Mutating a nanobody against Paenibacillus GreA

The target is transcription elongation factor GreA from Paenibacillus, possibly a single domain of it: MNNFDMRDRILQQLVRLEESKTDFLDHFPLPAGYEERRSVAILMERYVHRLEKLLFFLTHDSGFRLNFVIIDSTVTIMNTQLNTLESYKICFPDNSEVDAGHISFLSPIGRQLLLAPIYTNVNLTVPDGECEYVVNQITFS

The starting nanobody, numbered sequentially along its chain like the target: QVQLVETGGGLVQPGGSLRLSCTASGFTFSEFFMTWYRQAPGKQRELVAVITTSGTRRNYTDSVRGRFTISRDNTKNMVYLQMNSLKPEDTAVYYCNVDFRNSWGQGTQVTVSS

In silico complex, binder last:
């Protein structure tokens, strides 16, 4: 994918996040969803800010390669105890539901993967408990 | 260790109804989204329905919207799929799942045939 195509898709995400912000937050209605709603609101603000920085680098660096997890990217993580690989595509909620491994950025696991940098250790809270993973690969296509 | 056990499948005529149940154990059930998937013979597994941690938001694939209802009971660690107005194309093995992960149980067979 060239920088024009990535830049255009990042701009589309920013528009989508602004226009659909209330709908995304309403996945966690008040009062019962307060804690998840607040966590998601903070995550979305950080994500938008990070994407705006990404656009700056895409404009000024023709050799730039994506090095953190974004929506519509595929992330491959390695469980450091089992040495097994898992792959997930992080999706908007209405685009997520074609196959297993396509996860909403609103889900508990999806939220923890969003913005994770490549080649770093991440502790994920998964059903099995807290597990350590390494982010091995990020692709955006 | 995480266990998901699906029950409630069976043979039913078109237009009929079934209620699937999934018993979950080995994890903090209320902290994760729950889903139902299905796989028809010779096809890829597809998402059917998703429900948020508290059950306040539910979503469905287009082909079942209005006919199927996902629900959960966090006090019993159960997730359900009420299937109404069943059609032959709903014939599949149905699986419950935690937070969209690639980890599967045996599932429960639903067969819709006249």
């Amino acid at each position: 994918m060239n920088n024009f195509d990535m830049r255009d898709r990042i701009l589309q995400q920013l528009v989508r996040l602004e226009e659909s912000k209330t709908d995304f937050l309403d996945h966690f209605p008040l009062p019962a969803g307060y804690e998840e709603r607040r966590s998601v609101a903070i995550l979305m603000e950080r994500y938008v800010h990070r994407l705006e920085k990404l656009l700056f680098f895409l404009t000024h660096d023709s050799g730039f390669r994506l090095n953190f997890v974004i929506i519509d990217s595929t992330v491959t993580i390695m469980n450091t105890q089992l040495n097994t690989l898992e792959s997930y595509k992080i999706c908007f909620p209405d685009n997520s539901e074609v196959d297993a491994g396509h996860i909403s950025f609103l889900s508990p696991i999806g939220r923890q993967l969003l913005l994770a940098p490549i080649y770093t250790n991440v502790n994920l809270t998964v059903p099995d408990g807290e597990c350590e993973y390494v982010v091995n690969q990020i692709t955006f296509s | 260790q995480v266990q998901l056990v699906e029950t409630g499948g069976g043979l039913v005529q078109p237009g009929g109804s079934l209620r699937l149940s999934c018993t979950a154990s080995g994890f903090t059930f209320s902290e994760f989204f729950m889903t139902w998937y299905r796989q028809a013979p010779g096809k890829q597994r597809e998402l059917v329905a998703v429900i948020t941690t508290s059950g306040t938001r539910r979503n469905y694939t287009d082909s079942v919207r209005g006919r199927f209802t996902i629900s959960r009971d966090n006090t019993k660690n159960m997730v359900y799929l009420q299937m109404n107005s069943l059609k032959p194309e709903d014939t599949a093995v149905y699986y419950c799942n935690v937070d969209f992960r690639n980890s599967w149980g045996q599932g429960t067979q639903v067969t819709v045939s006249s």

Every structure here, and every gain, loss or tie in binding, is a computational estimate and not a measurement.

The first design carries F33Y and T53N, which appear to leave predicted affinity far below that of the starting nanobody. In CDR1, F33 originally rests against target F28, L106, S107 and P108, while T53 in CDR2 hydrogen-bonds to target E36. The mutant cannot be placed reliably on the target, so its contacts are unknown. Tyrosine may bring a hydroxyl into a largely nonpolar patch, but either mutation could be responsible.

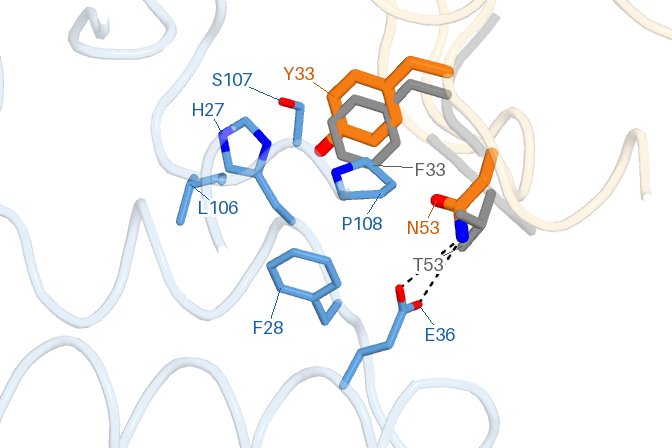
F33Y and T53N near target F28, E36, L106 and P108, with old side chains gray, new ones orange and target residues blue. Here and below, any dashes link polar atoms that lie close in one sampled model; the text goes by what most predictions agree on, which may be fewer bonds.

Bearing F27Y, E31D and T53P, the nanobody is predicted to bind much less strongly than the starting design, which remains the current lead. In the lead's CDR1, F27 lies against target P127 and E31 only grazes target P108. No dependable complex emerges for the mutant. Proline at 53 removes the hydroxyl that bonds to target E36 and restricts the backbone, perhaps reshaping CDR2.

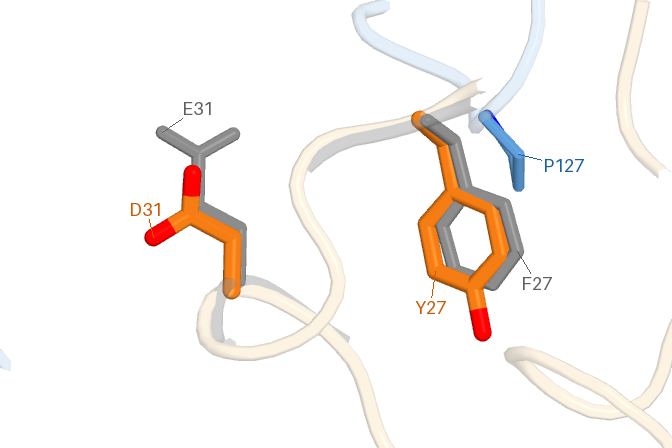
E31D and F27Y, overlaid on the lead's pose, near target P127.

Relative to the current lead, R57N with D99E seems to strongly disfavor complex formation in the model. R57 in CDR2 forms a salt bridge with target D23, and both bonds to and leans on target H27. The nanobody's D99, in CDR3, hydrogen-bonds to target S107 and the backbone of I109. Glutamate keeps the charge but may overshoot these partners, although the mutant's placement is too uncertain to tell.

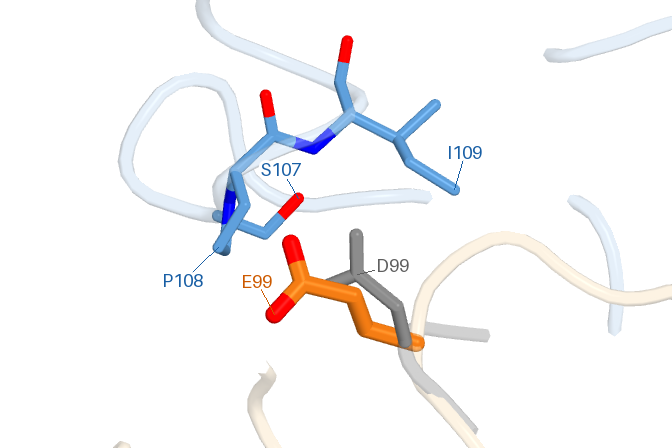
D99E, overlaid on the lead's pose, beside target S107, P108 and I109.

Predicted binding deteriorates sharply after T53V and R57Q. Valine keeps threonine's branched shape but cannot hydrogen-bond to target E36, and glutamine lacks the charge that pairs with target D23. CDR2 thus gives up two polar attachments with perhaps nothing to replace them, and the model finds no convincing arrangement.

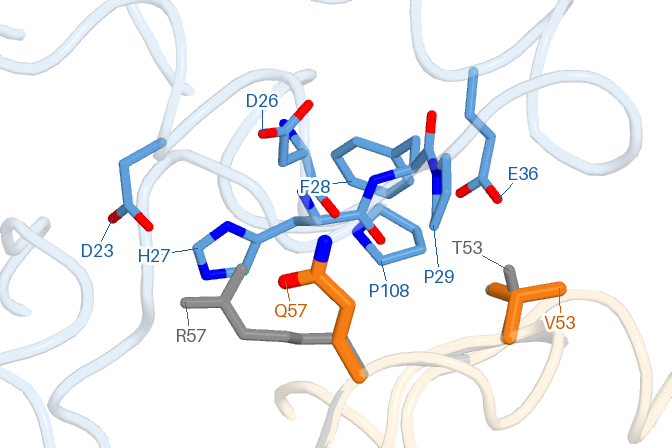
R57Q and T53V, overlaid on the lead's pose, near target D23, H27 and E36.

The next change is G26L with F100Y, and the computed verdict is strongly destabilizing for binding. G26 in CDR1 only brushes target P127, whereas F100 in CDR3 nestles against target I103, S104 and S107. The mutant's position is unresolved. The added hydroxyl may not fit at 100, or CDR1 may need glycine's flexibility.

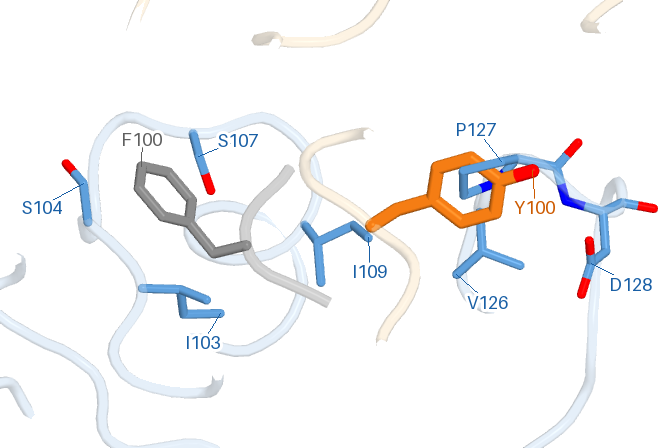
F100Y, overlaid on the lead's pose, with target I103, S104, S107 and P127.

It would seem that F33L with T53H leaves modelled affinity much lower, with no trustworthy binding geometry. Leucine is still hydrophobic but lacks the flat ring that lies against target F28, L106 and P108. Histidine is bulkier than the threonine beside target E36. Poorer shape matching at either site is plausible.

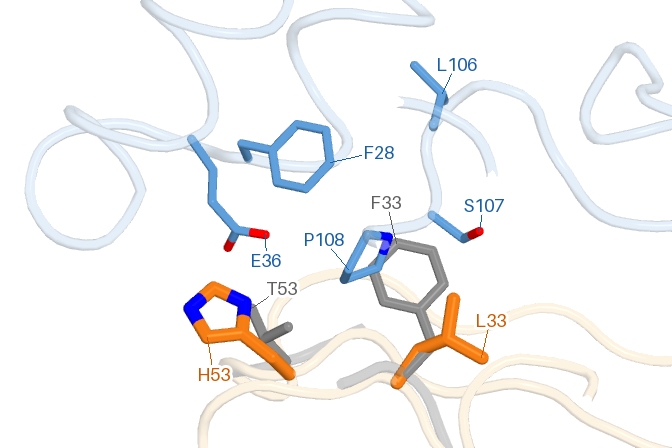
F33L and T53H, overlaid on the lead's pose, near target F28, E36, L106 and P108.

With F32V, R57F and N59Y, the nanobody is expected to bind far more weakly. F32 in CDR1 spreads across target P108, T125, V126 and P127, a surface that valine is probably too small to cover. Phenylalanine at 57 cannot pair with target D23, and N59 in CDR2 has no lasting contact to lose. The mutant docks too uncertainly to separate these effects.

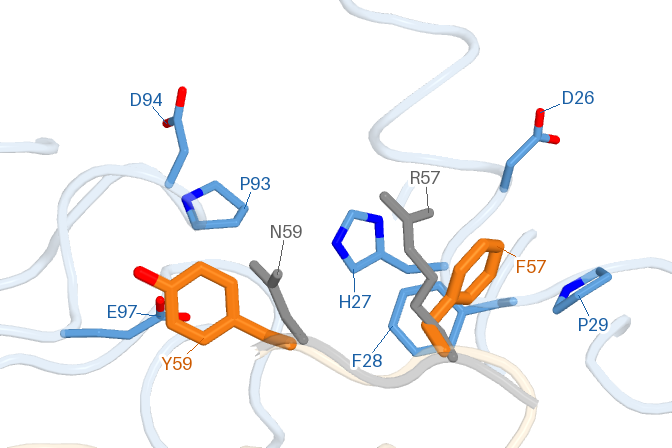
R57F and N59Y, overlaid on the lead's pose, near target H27, P29, P93 and D94.

Compared with the current lead, T56G with N59R is predicted to favor complex formation. Both lie in CDR2. T56 rests on target P29, and the glycine replacing it only skims H27 and P29. R59, however, reaches target P93, which asparagine did not. The longer side chain may extend the interface while glycine eases the loop, though neither is tested alone. This design becomes the current lead.

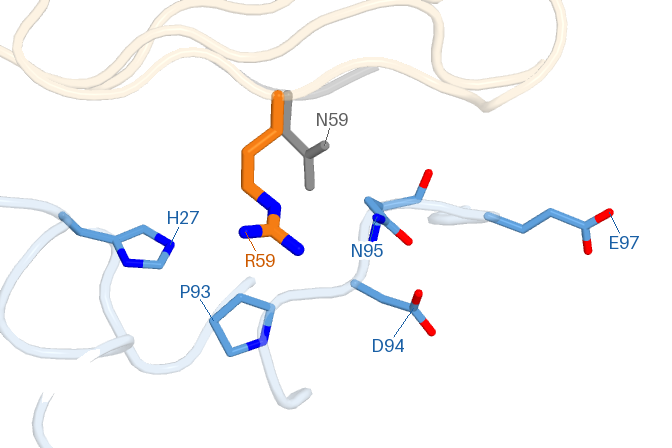
N59R near target P93, D94, N95 and E97.

Computed binding falls steeply after G56R, D99S and N102Y, and no reliable complex forms. Arginine adds bulk where glycine sits near target H27 and P29. Serine is shorter than the nanobody's D99 and uncharged, so it may miss the hydrogen bonds to target S107 and the I109 backbone. N102 in CDR3 makes only glancing contact with target Y88 and A100, which says little about tyrosine there.

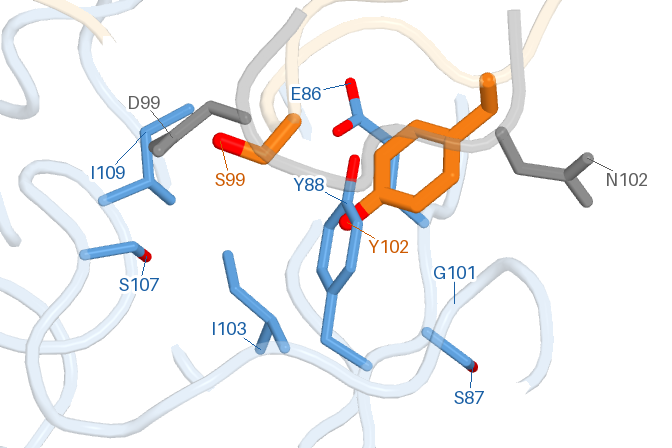
D99S and N102Y, overlaid on the lead's pose, near target Y88, S107 and I109.

For F33H with T53N, the predicted verdict is heavily destabilizing, and the mutant's docking is ambiguous. Histidine keeps a ring at 33, but a smaller, more polar one that may suit target F28 and L106 poorly. T53N again alters the partner of target E36. Every replacement of F33 so far accompanies one of T53, so the two remain confounded.

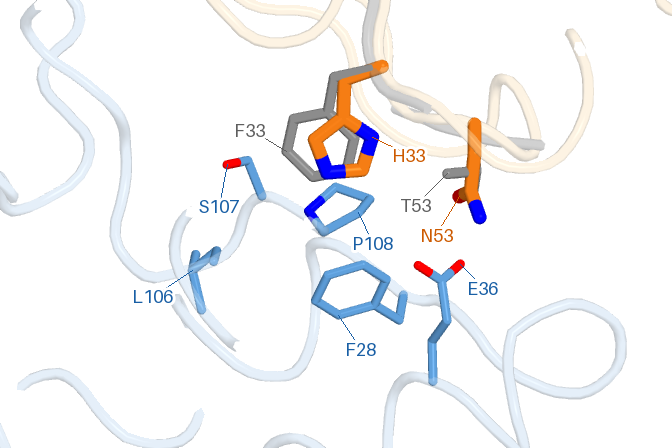
F33H and T53N, overlaid on the lead's pose, near target F28, E36, L106 and P108.

F32V, G56N and V98F together appear to leave predicted affinity far lower. In the current lead, F32 covers target P108, I109 and T125 through P127, and the nanobody's V98 in CDR3 also meets P127. Shrinking one and enlarging the other could spoil the fit around that proline, while asparagine at 56 may stiffen CDR2. No credible structure is available to check either idea.

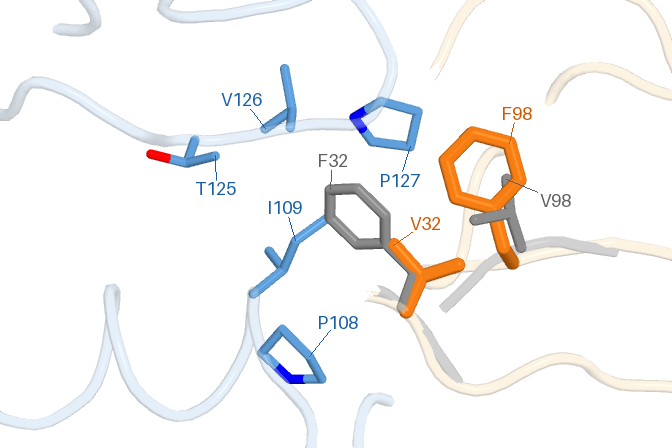
F32V and V98F, overlaid on the lead's pose, around target P108, I109 and P127.

Bearing G26F and G56L, the nanobody is modelled as binding much less strongly, with no well-defined orientation. The glycines make only light contact, G26 with target P127 and G56 with target H27 and P29, so lost contacts hardly explain the drop. Large side chains may crowd these edges or disturb the loops.

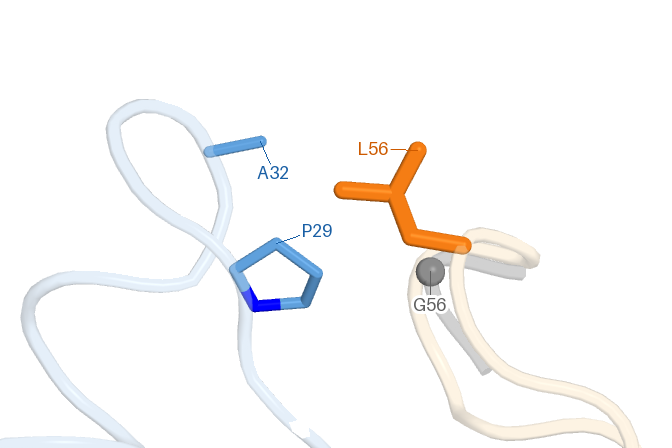
G56L, overlaid on the lead's pose, near target P29 and A32.

Against the current lead, F33H, D99H and F100Y are predicted to disfavor the complex greatly. Together they alter the ring on target F28 and L106, the carboxylate bonded to target S107 and I109, and the ring on target I103. The mutant has no dependable placement, and with so much of the interface changed no single cause stands out.

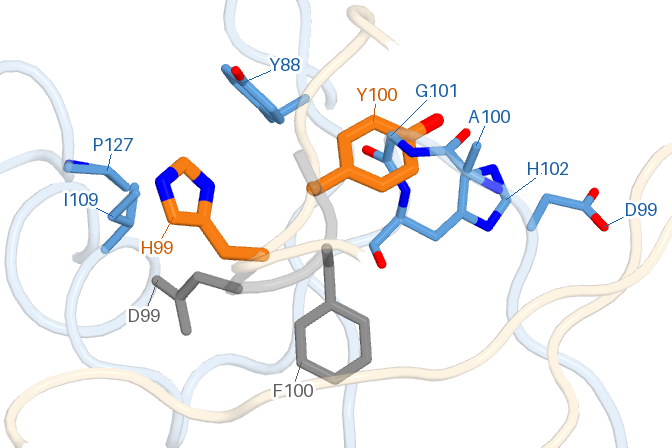
F100Y and D99H, overlaid on the lead's pose, near target Y88, G101, H102 and I109.

Expected binding worsens greatly after T52K and F100R, leaving the complex poorly defined. T52 in CDR2 is only marginally in contact with target H27. F100 lies on the uncharged target residues I103, S104 and S107, where a flexible, charged arginine is probably a poor substitute for a nonpolar ring.

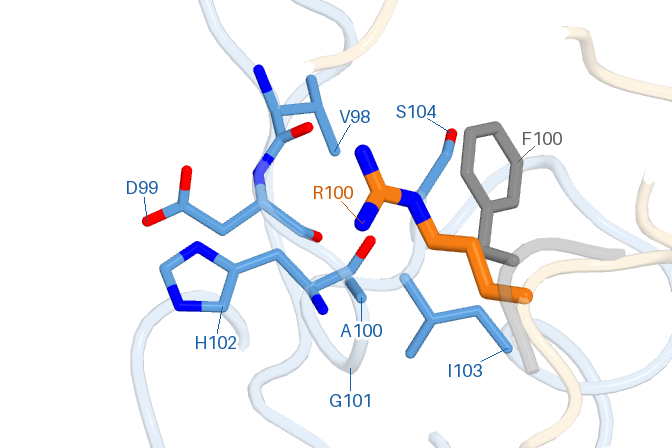
F100R, overlaid on the lead's pose, near target H102, I103 and S104.

The following design pairs F27Y with F100R, and is computed to be strongly destabilizing for binding. Tyrosine adds a hydroxyl to the ring touching target P127, and arginine again displaces the ring on target I103. The mutant cannot be positioned with confidence. A second loss with a different partner casts suspicion on F100R without isolating it.

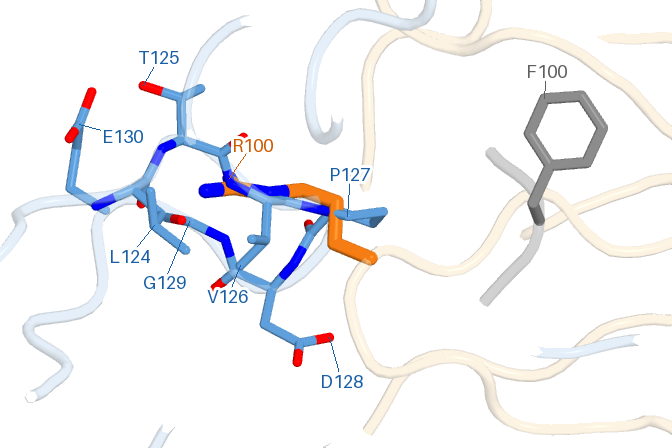
F100R, overlaid on the lead's pose, near target V126, P127, D128 and E130.

It would seem that E31Q with F32W leaves predicted affinity higher. Q31 still grazes target P108 but loses the faint contact E31 had with T125. W32 covers the same target residues as phenylalanine: P108, I109, T125, V126 and P127. Its broader ring may fill that surface better, consistent with the losses when valine is here. Removing a negative charge near target D128 could also help. Both mutations pass into the new lead.

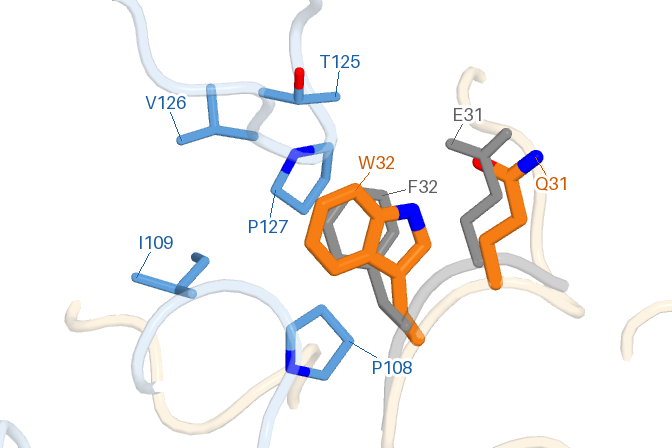
F32W and E31Q with target P108, I109, T125, V126 and P127.

Carrying T53E, R57Y and V98I, the nanobody is predicted to bind more strongly and becomes the current lead. E53 trades the hydrogen bond to target E36 for a salt bridge with target R111, although it sits close to E36's like charge. Y57 stays against target H27 but gives up arginine's bonds to D23. I98 meets target P127 as valine did.

Elsewhere, the nanobody's F100 gains a backbone hydrogen bond with target G101, its D99 loses contact with target P108, and its R101 loses its links to target E86 and Y88. The new interactions may outweigh these losses, but no mutation can be credited alone. The original bonds to target E36 and D23 are evidently dispensable in this combination, so their loss may not fully explain the earlier drops.

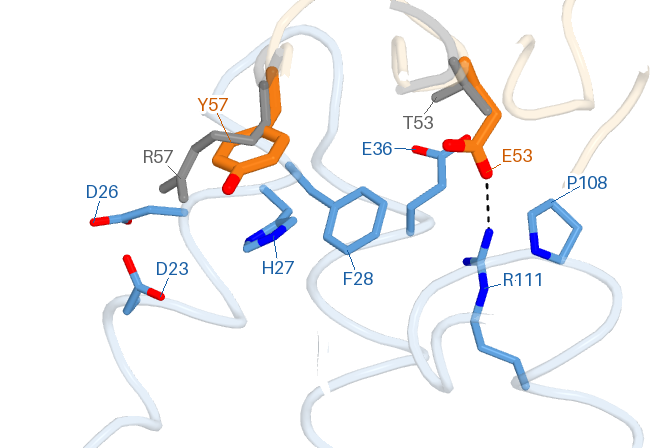
T53E and R57Y near target D23, H27, E36 and R111.

Relative to the current lead, Y57L, R59K and I98L seem to strongly disfavor the modelled complex, and no stable placement is found. Leucine removes the aromatic ring from target H27. Lysine keeps the charge of R59, which now lies against target D94, but not its flat guanidinium group. Leucine at 98 shifts the branch point beside target P127. Shape may therefore matter even when charge or hydrophobicity is preserved.

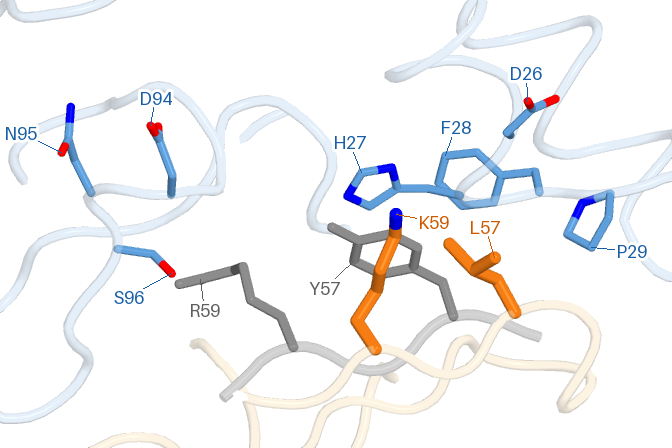
Y57L and R59K near target H27, P29, D94 and N95.

The best design overall carries E31Q, F32W, T53E, T56G, R57Y, N59R and V98I. It is predicted to bind far better than the start, with a confidently modelled interface.

Its sequence is: QVQLVETGGGLVQPGGSLRLSCTASGFTFSQWFMTWYRQAPGKQRELVAVITESGGYRRYTDSVRGRFTISRDNTKNMVYLQMNSLKPEDTAVYYCNIDFRNSWGQGTQVTVSS

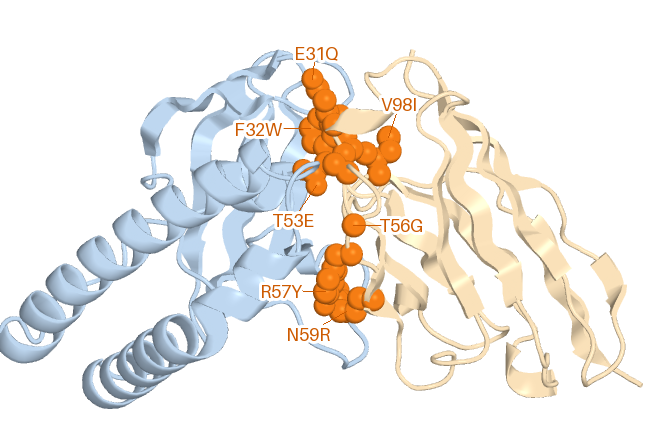
The whole final complex, with the target pale blue, the nanobody pale orange and side chains that differ from the start as orange spheres.

The predictions favor aromatic and nonpolar coverage of the target's P108, I109 and T125 to P127 surface. The nanobody supplies a large ring at 32, preferably tryptophan, with V2, F27, I98 and R101 gathered around target P127. They also favor keeping F33 against target F28 and L106, F100 against target H102 to S104, and the short carboxylate of the nanobody's D99 bonded to target S107 and the I109 backbone. Framework residues Y37, L47 and W104 add contacts with target V98 and A100, but are untested.

In CDR2, the favored combination is glutamate at 53 for target R111, glycine at 56, tyrosine at 57 against target H27, and arginine at 59 beside target D94. The predictions argue against a small side chain at 32, bulk at 26 or 56, and replacing the nanobody's F27, F33, D99 or F100, even with close relatives. Because every design changes several residues at once, these preferences are firmer for the combinations than for any single position.